Student: How does a small helical protein cover a hydrophobic patch ringed by charges of both signs? That is the problem at this site on a sulfurtransferase from Planctomycetota.

The target sequence is: MFSASIVCAGCGQNKFEKEVETEKNAVTFARQVVSGGYELVTTEELKKLVDDKAAFLLVDTMPADDFAREHIAGAVNFPLPKEDMPEWDAKQTGDKTTEDFAKLLGEDKSRLIVFYCGFTACGRSHNGAMWAKKLGYTNAKRQPGGIFAWKGAGFPLDASK

The starting minibinder, 63 residues long, is: QPSSSGSSSSFADDILDEFRKYLRIGDEEDVILYLEIAIEMKMSSKDLDYMRRALAEFRARRQ

In silico complex, binder last:
Amino acid sequence: MFSASIVCAGCGQNKFEKEVETEKNAVTFARQVVSGGYELVTTEELKKLVDDKAAFLLVDTMPADDFAREHIAGAVNFPLPKEDMPEWDAKQTGDKTTEDFAKLLGEDKSRLIVFYCGFTACGRSHNGAMWAKKLGYTNAKRQPGGIFAWKGAGFPLDASK
Amino acid sequence: QPSSSGSSSSFADDILDEFRKYLRIGDEEDVILYLEIAIEMKMSSKDLDYMRRALAEFRARRQ
């Protein structure tokens, strides 16, 4: 009887295990938003801002090489770690400080700033939006689907040099 | 010195993390998707060789 309970790898309920993982990702994301205190925008909402040439700052939190390869038009780059960074850690930001980050974000703490990275499960843009809020920027937002959602919607990307 | 104390994780590492997750779950469609993404991103030959071998082993186990 109990020998059947020794789970053979690949024999289990793989489709049901996927739902547990989906739940973990959704709960993690929701907790990030609550704790970060930032607002969200969809890929389509961000596209409208870009197309309308709205006055806002768009921050790509991807590693620099990935930004250079492709990014949303008008984005500036500030690489941030995937792992949650509740305390600023220069080691995880290429020796950047919160002063460097604030310099990028600008003196107007009320400006619209949108952060994105590669895909929804990637926490780089959470760190961006969360730290903007910690530094007093009152209009920080996250576009969670990042480059993948932008591509999925069929929208064009720019490259640096 | 293998783990740089000042470096952020690379996006290639993010892709590998997702690939391994879908291998663990047994989601072949997403395993294949993340290999295709890695190819598009021109990830290192070492990473691509690992991913191709892992997919082949995954398929062999499911046959």
């Amino acid at each position: 009887m109990f020998s059947a309970s020794i789970v053979c790898a690949g024999c289990g309920q793989n489709k049901f295990e996927k739902e547990v993982e989906t739940e973990k990702n959704a709960v993690t994301f929701a907790r990030q938003v609550v704790s970060g205190g930032y607002e969200l925008v969809t890929t389509e909402e961000l596209k409208k801002l870009v197309d309308d040439k709205a006055a806002f700052l768009l921050v790509d939190t991807m590693p620099a090489d990935d930004f250079a390869r492709e990014h949303i038009a008008g984005a500036v780059n500030f690489p941030l770690p995937k792992e949650d960074m509740p305390e600023w850690d220069a080691k995880q930001t290429g020796d950047k400080t919160t002063e460097d980050f604030a310099k990028l974000l600008g003196e107007d703490k009320s400006r619209l700033i949108v952060f994105y990275c590669g895909f929804t499960a990637c926490g780089r843009s959470h760190n961006g939006a969360m730290w903007a809020k910690k530094l007093g920027y009152t209009n920080a937002k996250r576009q969670p689907g990042g480059i993948f959602a932008w591509k999925g919607a069929g929208f064009p990307l720019d490259a640096s040099k | 010195q293998p783990s740089s104390s000042g470096s952020s994780s690379s996006f290639a590492d993010d892709i590998l993390d997702e690939f391994r997750k879908y291998l663990r779950i047994g989601d072949e469609e997403d395993v294949i998707l993340y290999l295709e993404i890695a190819i598009e991103m021109k990830m290192s030959s070492k990473d691509l060789d690992y991913m191709r071998r892992a997919l082949a082993e995954f398929r062999a186990r499911r046959q």

Tutor: It must bury nonpolar surface without stranding charges. Initially, binder F11, I15 and I37 meet a patch around target F119 and F148, while binder acids pair with nearby lysines and an arginine. All structures and changes in binding here come from computation, not measurement.

Student: What does the mutation M41E do? The binder's methionine, in helix 2, only grazes target D66 and R69.

Tutor: This variant is expected to be a stronger binder and becomes the baseline. The glutamate forms salt bridges with target R69 and K151, which probably outweigh repulsion from target E70. The binder also shifts, losing some contacts, including its E40 bridge to K151.

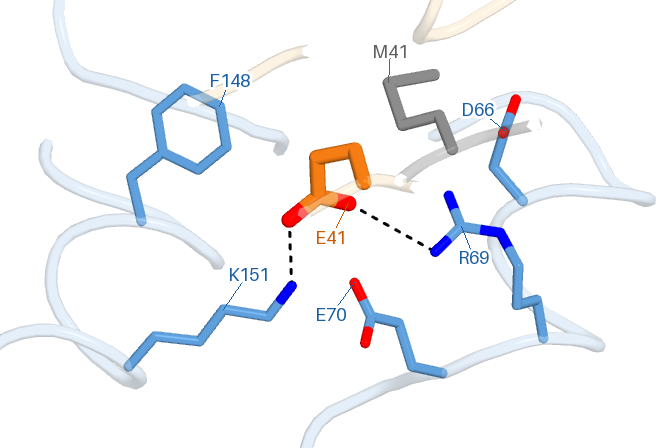
M41E beside target R69, E70 and K151, with the old side chain gray, the new one orange and target residues blue. Throughout, dashed lines are the polar contacts of just the one model drawn; the description keeps to bonds found in a majority of the models.

Student: What about I15M, where the helix 1 isoleucine rests on target F148?

Tutor: It is a far poorer predicted binder. Methionine still reaches F148, but the binder moves and its F11 loses target G118 and F119. The stiffer, branched isoleucine may keep that helix seated.

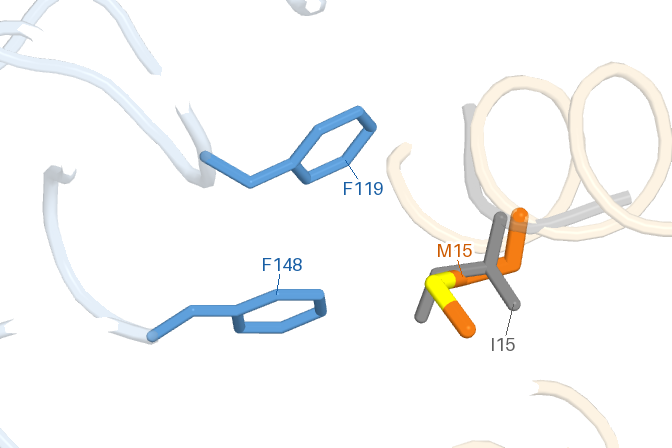
I15M near target F119 and F148.

Student: And I25L? That isoleucine ends helix 1, against target E21.

Tutor: The variant is expected to be a weaker binder, so isoleucine stays. Leucine touches E21 too, and the contacts don't explain the difference.

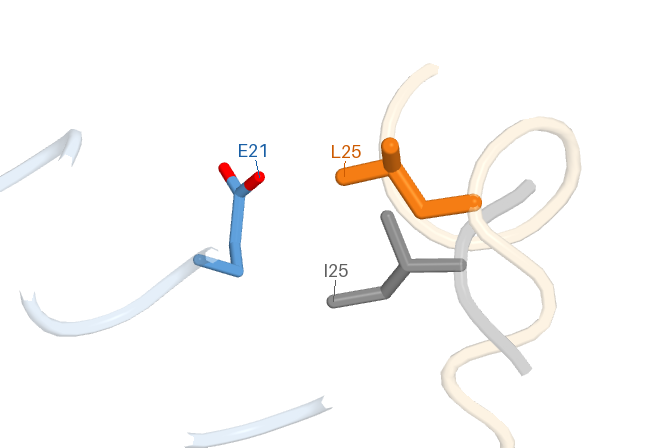
I25L beside target E21.

Student: Binder Y34, in helix 2, just brushes target F148. How does Y34W fare?

Tutor: It is a better predicted binder and joins M41E in the baseline. Tryptophan lies against both target F119 and F148, so its larger ring system probably covers hydrophobic surface that tyrosine leaves open.

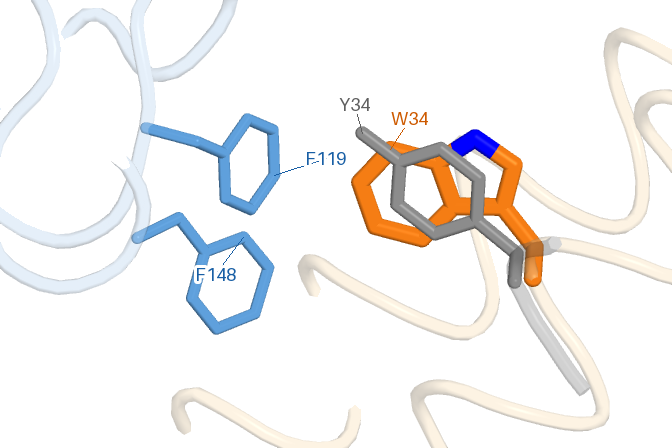
Y34W with target F119 and F148.

Student: Binder E18, in helix 1, also lies against target F119. What happens with E18F?

Tutor: That is expected to be a much weaker binder. It cannot be placed reliably on the target, so the cause is unclear. An aromatic neighbour is evidently no guarantee that another ring will fit.

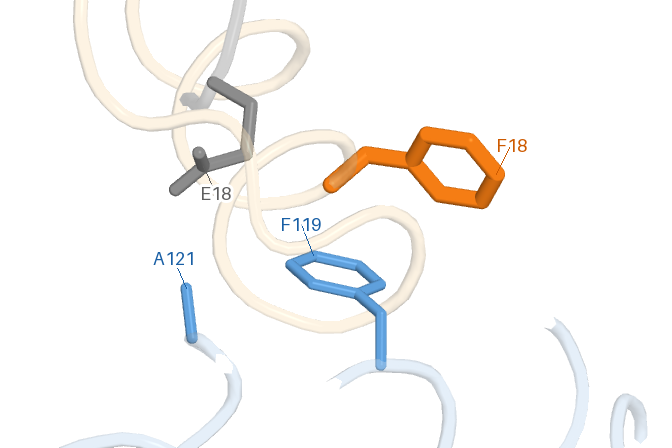
E18F laid onto the baseline's pose, near target F119 and A121.

Student: What of R62N, in helix 3, where arginine has no lasting contact with the target?

Tutor: Predicted binding is about the same, and the baseline stands. Asparagine skims target C8 and A9, probably too lightly to matter.

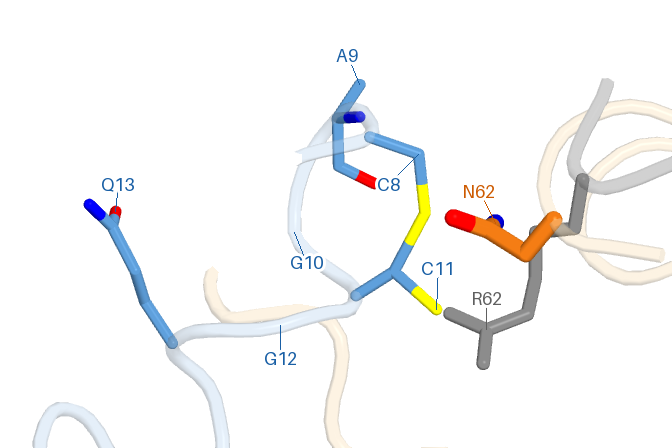
R62N near the target stretch from C8 to Q13.

Student: Suppose the loop mutations S5Q, S9W and G26T come together. Binder S5 has no regular partner, S9 grazes target P63 and R124, and binder G26 grazes target C11 and G12.

Tutor: The combination is a far poorer predicted binder, with no dependable bound arrangement. Larger side chains might crowd or distort the loops, but no single mutation can be blamed.

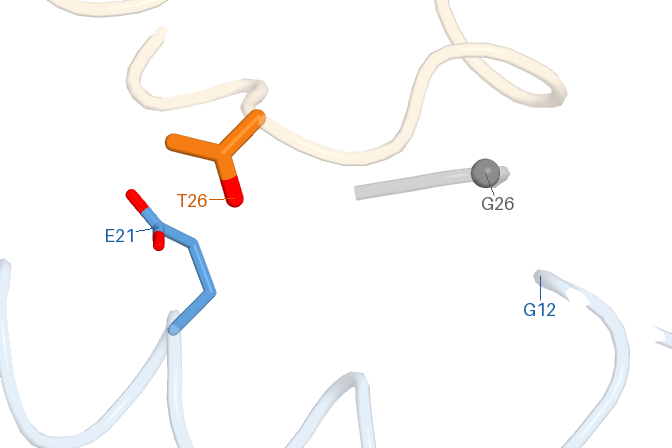
G26T near target G12 and E21, with the variant laid onto the baseline's pose.

Student: And G6L? That glycine, in the binder's opening loop, makes no persistent contact.

Tutor: It is a comparable predicted binder and is not kept. Leucine finds no partner either, suggesting that this position lies outside the interface.

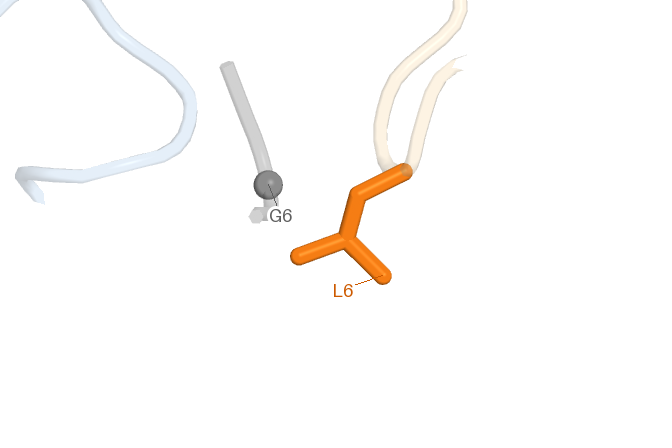
G6L with the old binder laid onto the new pose and no target residue close enough to draw.

Student: How about S7Q, E41I and R62L together? Binder S7 and R62 lack stable contacts, while E41 now bridges to target K151 and leans on F148, near E70.

Tutor: This variant is expected to be a weaker binder. I41 only brushes target R69 and F148, though binder L62 meets target C11. Elsewhere, binder F11 and D14 gain packing, but F11 loses its backbone hydrogen bond to target D66. The missing salt bridge is a plausible cause, though this variant doesn't isolate it.

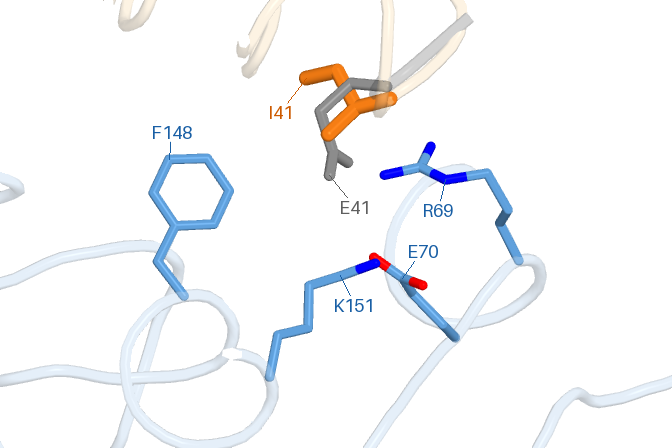
E41I among target R69, E70, F148 and K151.

Student: What if W34M replaces the tryptophan lying across target F119 and F148?

Tutor: That gives a poorer predicted binder. Methionine holds neither contact. Together with the tyrosine comparison, this suggests that the position needs a broad ring, beyond mere hydrophobicity.

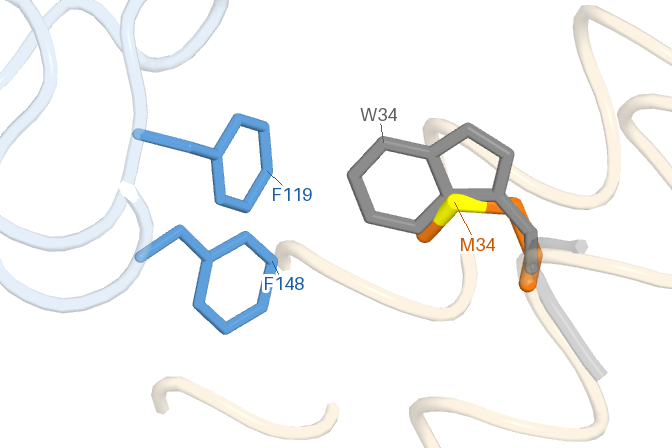
W34M beside target F119 and F148.

Student: Consider S9G, F11M and D27N. Binder S9 skims target P63 and R124. Binder F11, in helix 1, contacts target M62, D66, G118, F119 and F148, and the binder's loop residue D27 pairs with target K18.

Tutor: The result is expected to be a stronger binder, and all three enter the baseline. M11 keeps that packing except against D66, where the backbone hydrogen bond remains. G9 still skims its neighbours, and N27 gives up the salt bridge. Flexible methionine may fit the patch more easily, but the contacts don't explain the gain, and the credit belongs to the set.

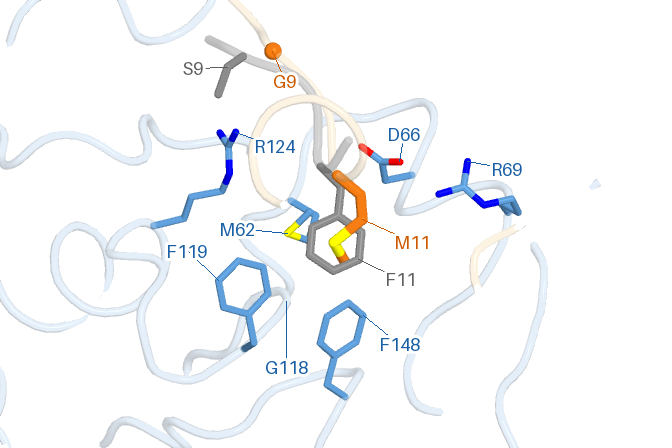
F11M and S9G with target M62, D66, F119, R124 and F148.

Student: Binder E29, in helix 2, has a salt bridge to target K18. What does E29Y do?

Tutor: Expected binding is essentially unchanged, and E29 stays. Tyrosine makes no lasting contact, so the bridge may be worth little, as is common for ion pairs exposed to water.

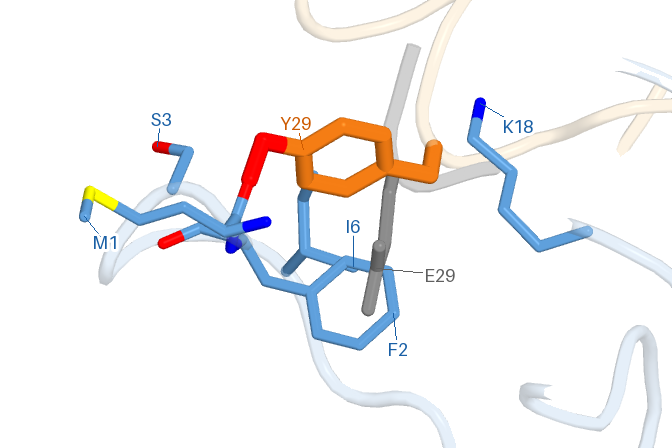
E29Y with target M1, F2, S3, I6 and K18.

Student: And E41N, changing the glutamate that touches target K151 and F148?

Tutor: It is a poorer predicted binder. The shorter, neutral asparagine loses both contacts. Methionine also trails glutamate here, as does the variant containing isoleucine, so negative charge with enough reach probably matters.

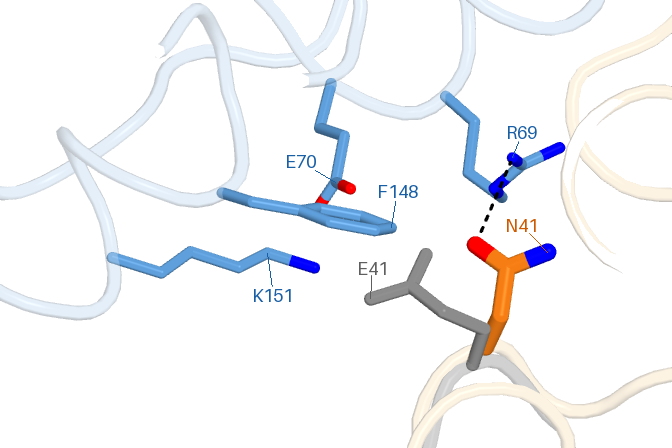
E41N near target R69, E70, F148 and K151.

Student: What about Y22R? This helix 1 tyrosine lightly touches target E21 and N25.

Tutor: The variant is a similar predicted binder, leaving the baseline in place. Arginine only grazes N25 and forms no bridge to E21, so its charge seems to go unused.

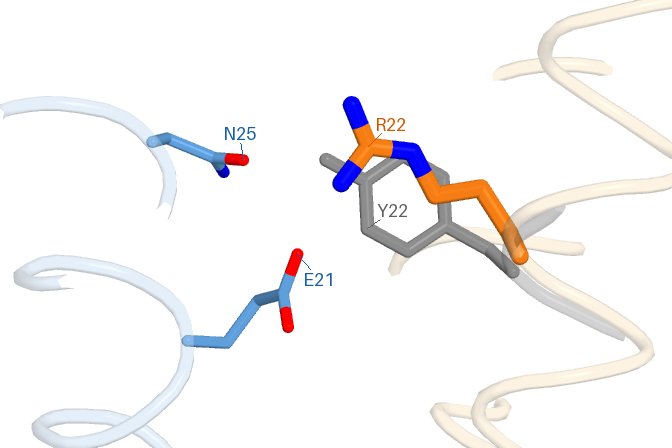
Y22R beside target E21 and N25.

Student: How does G26M fare? The glycine links binder helices 1 and 2, and currently has no settled target contact.

Tutor: It is expected to be a much weaker binder. Methionine brushes target G10, and the pose changes. Binder Y22 and I25 gain contacts with target N25 and K18 respectively, but binder W34 loses both phenylalanines. Glycine may permit a turn that positions helix 2.

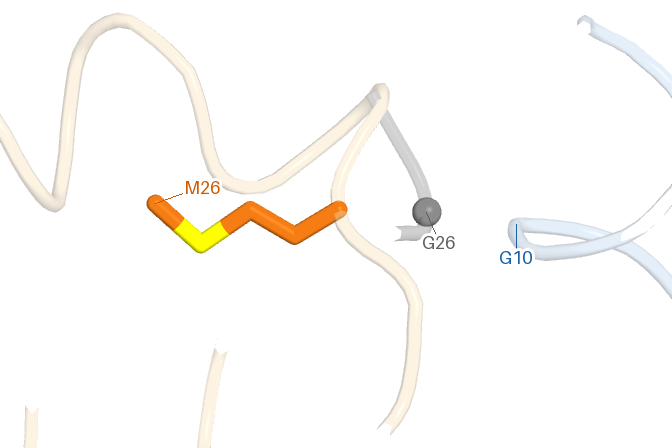
G26M near target G10, with the old binder laid onto the new pose.

Student: And S10K, W34Y and R62Y together? The binder's loop residue S10 grazes target P63, D66 and R124, its W34 covers target F119 and F148, and its R62 now skims target G10.

Tutor: That is a far poorer predicted binder, and its placement is uncertain. Losing tryptophan probably contributes, given the earlier comparison with tyrosine, and lysine might repel target R124, but the effects cannot be separated.

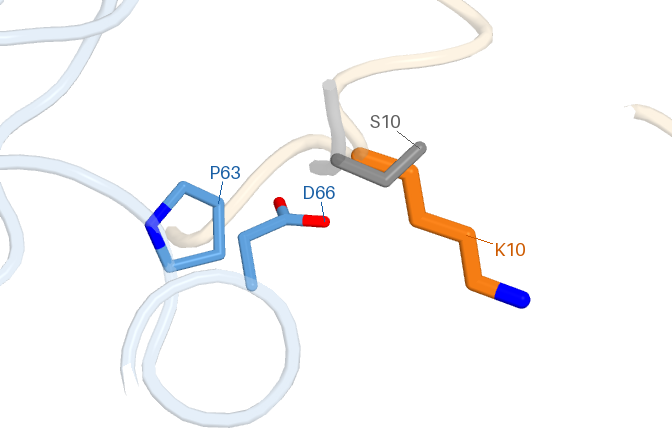
S10K beside target P63 and D66.

Student: Which design comes out best overall?

Tutor: The one carrying S9G, F11M, D27N, Y34W and M41E, which is a far better predicted binder than the start and has a confidently modelled interface.

Its sequence is: QPSSSGSSGSMADDILDEFRKYLRIGNEEDVILWLEIAIEEKMSSKDLDYMRRALAEFRARRQ

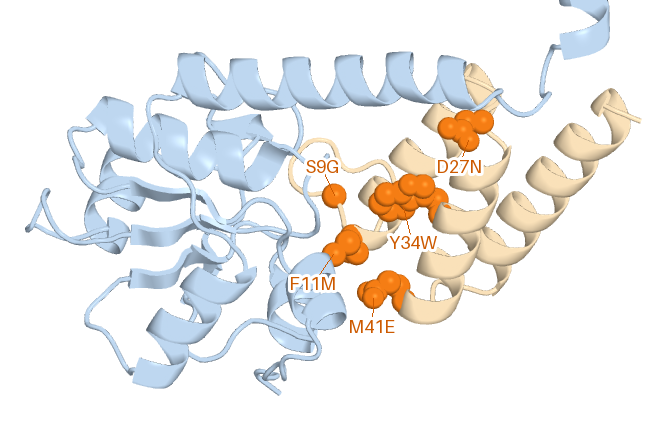
The whole final complex, with the target pale blue, the binder pale orange and side chains that differ from the start as orange spheres.

Student: So what does this target want from a binder?

Tutor: The predictions favor close nonpolar cover of target F119 and F148. On the binder, that means methionine or phenylalanine at 11, branched isoleucine at 15 and broad tryptophan at 34, with I37 alongside. At the rim, they favor glutamate at 41, reaching target K151. Binder D14 and D17 pair with target R124 and K82, though no variant tests them, while the bridge to target K18 appears dispensable.

They also favor keeping the binder's E18, I25 and G26, and especially avoiding methionine at 15, phenylalanine at 18 and bulk in the turn at 26. Single mutations at binder positions 6, 22 and 62, which have little contact with the target, leave predicted binding much as it is.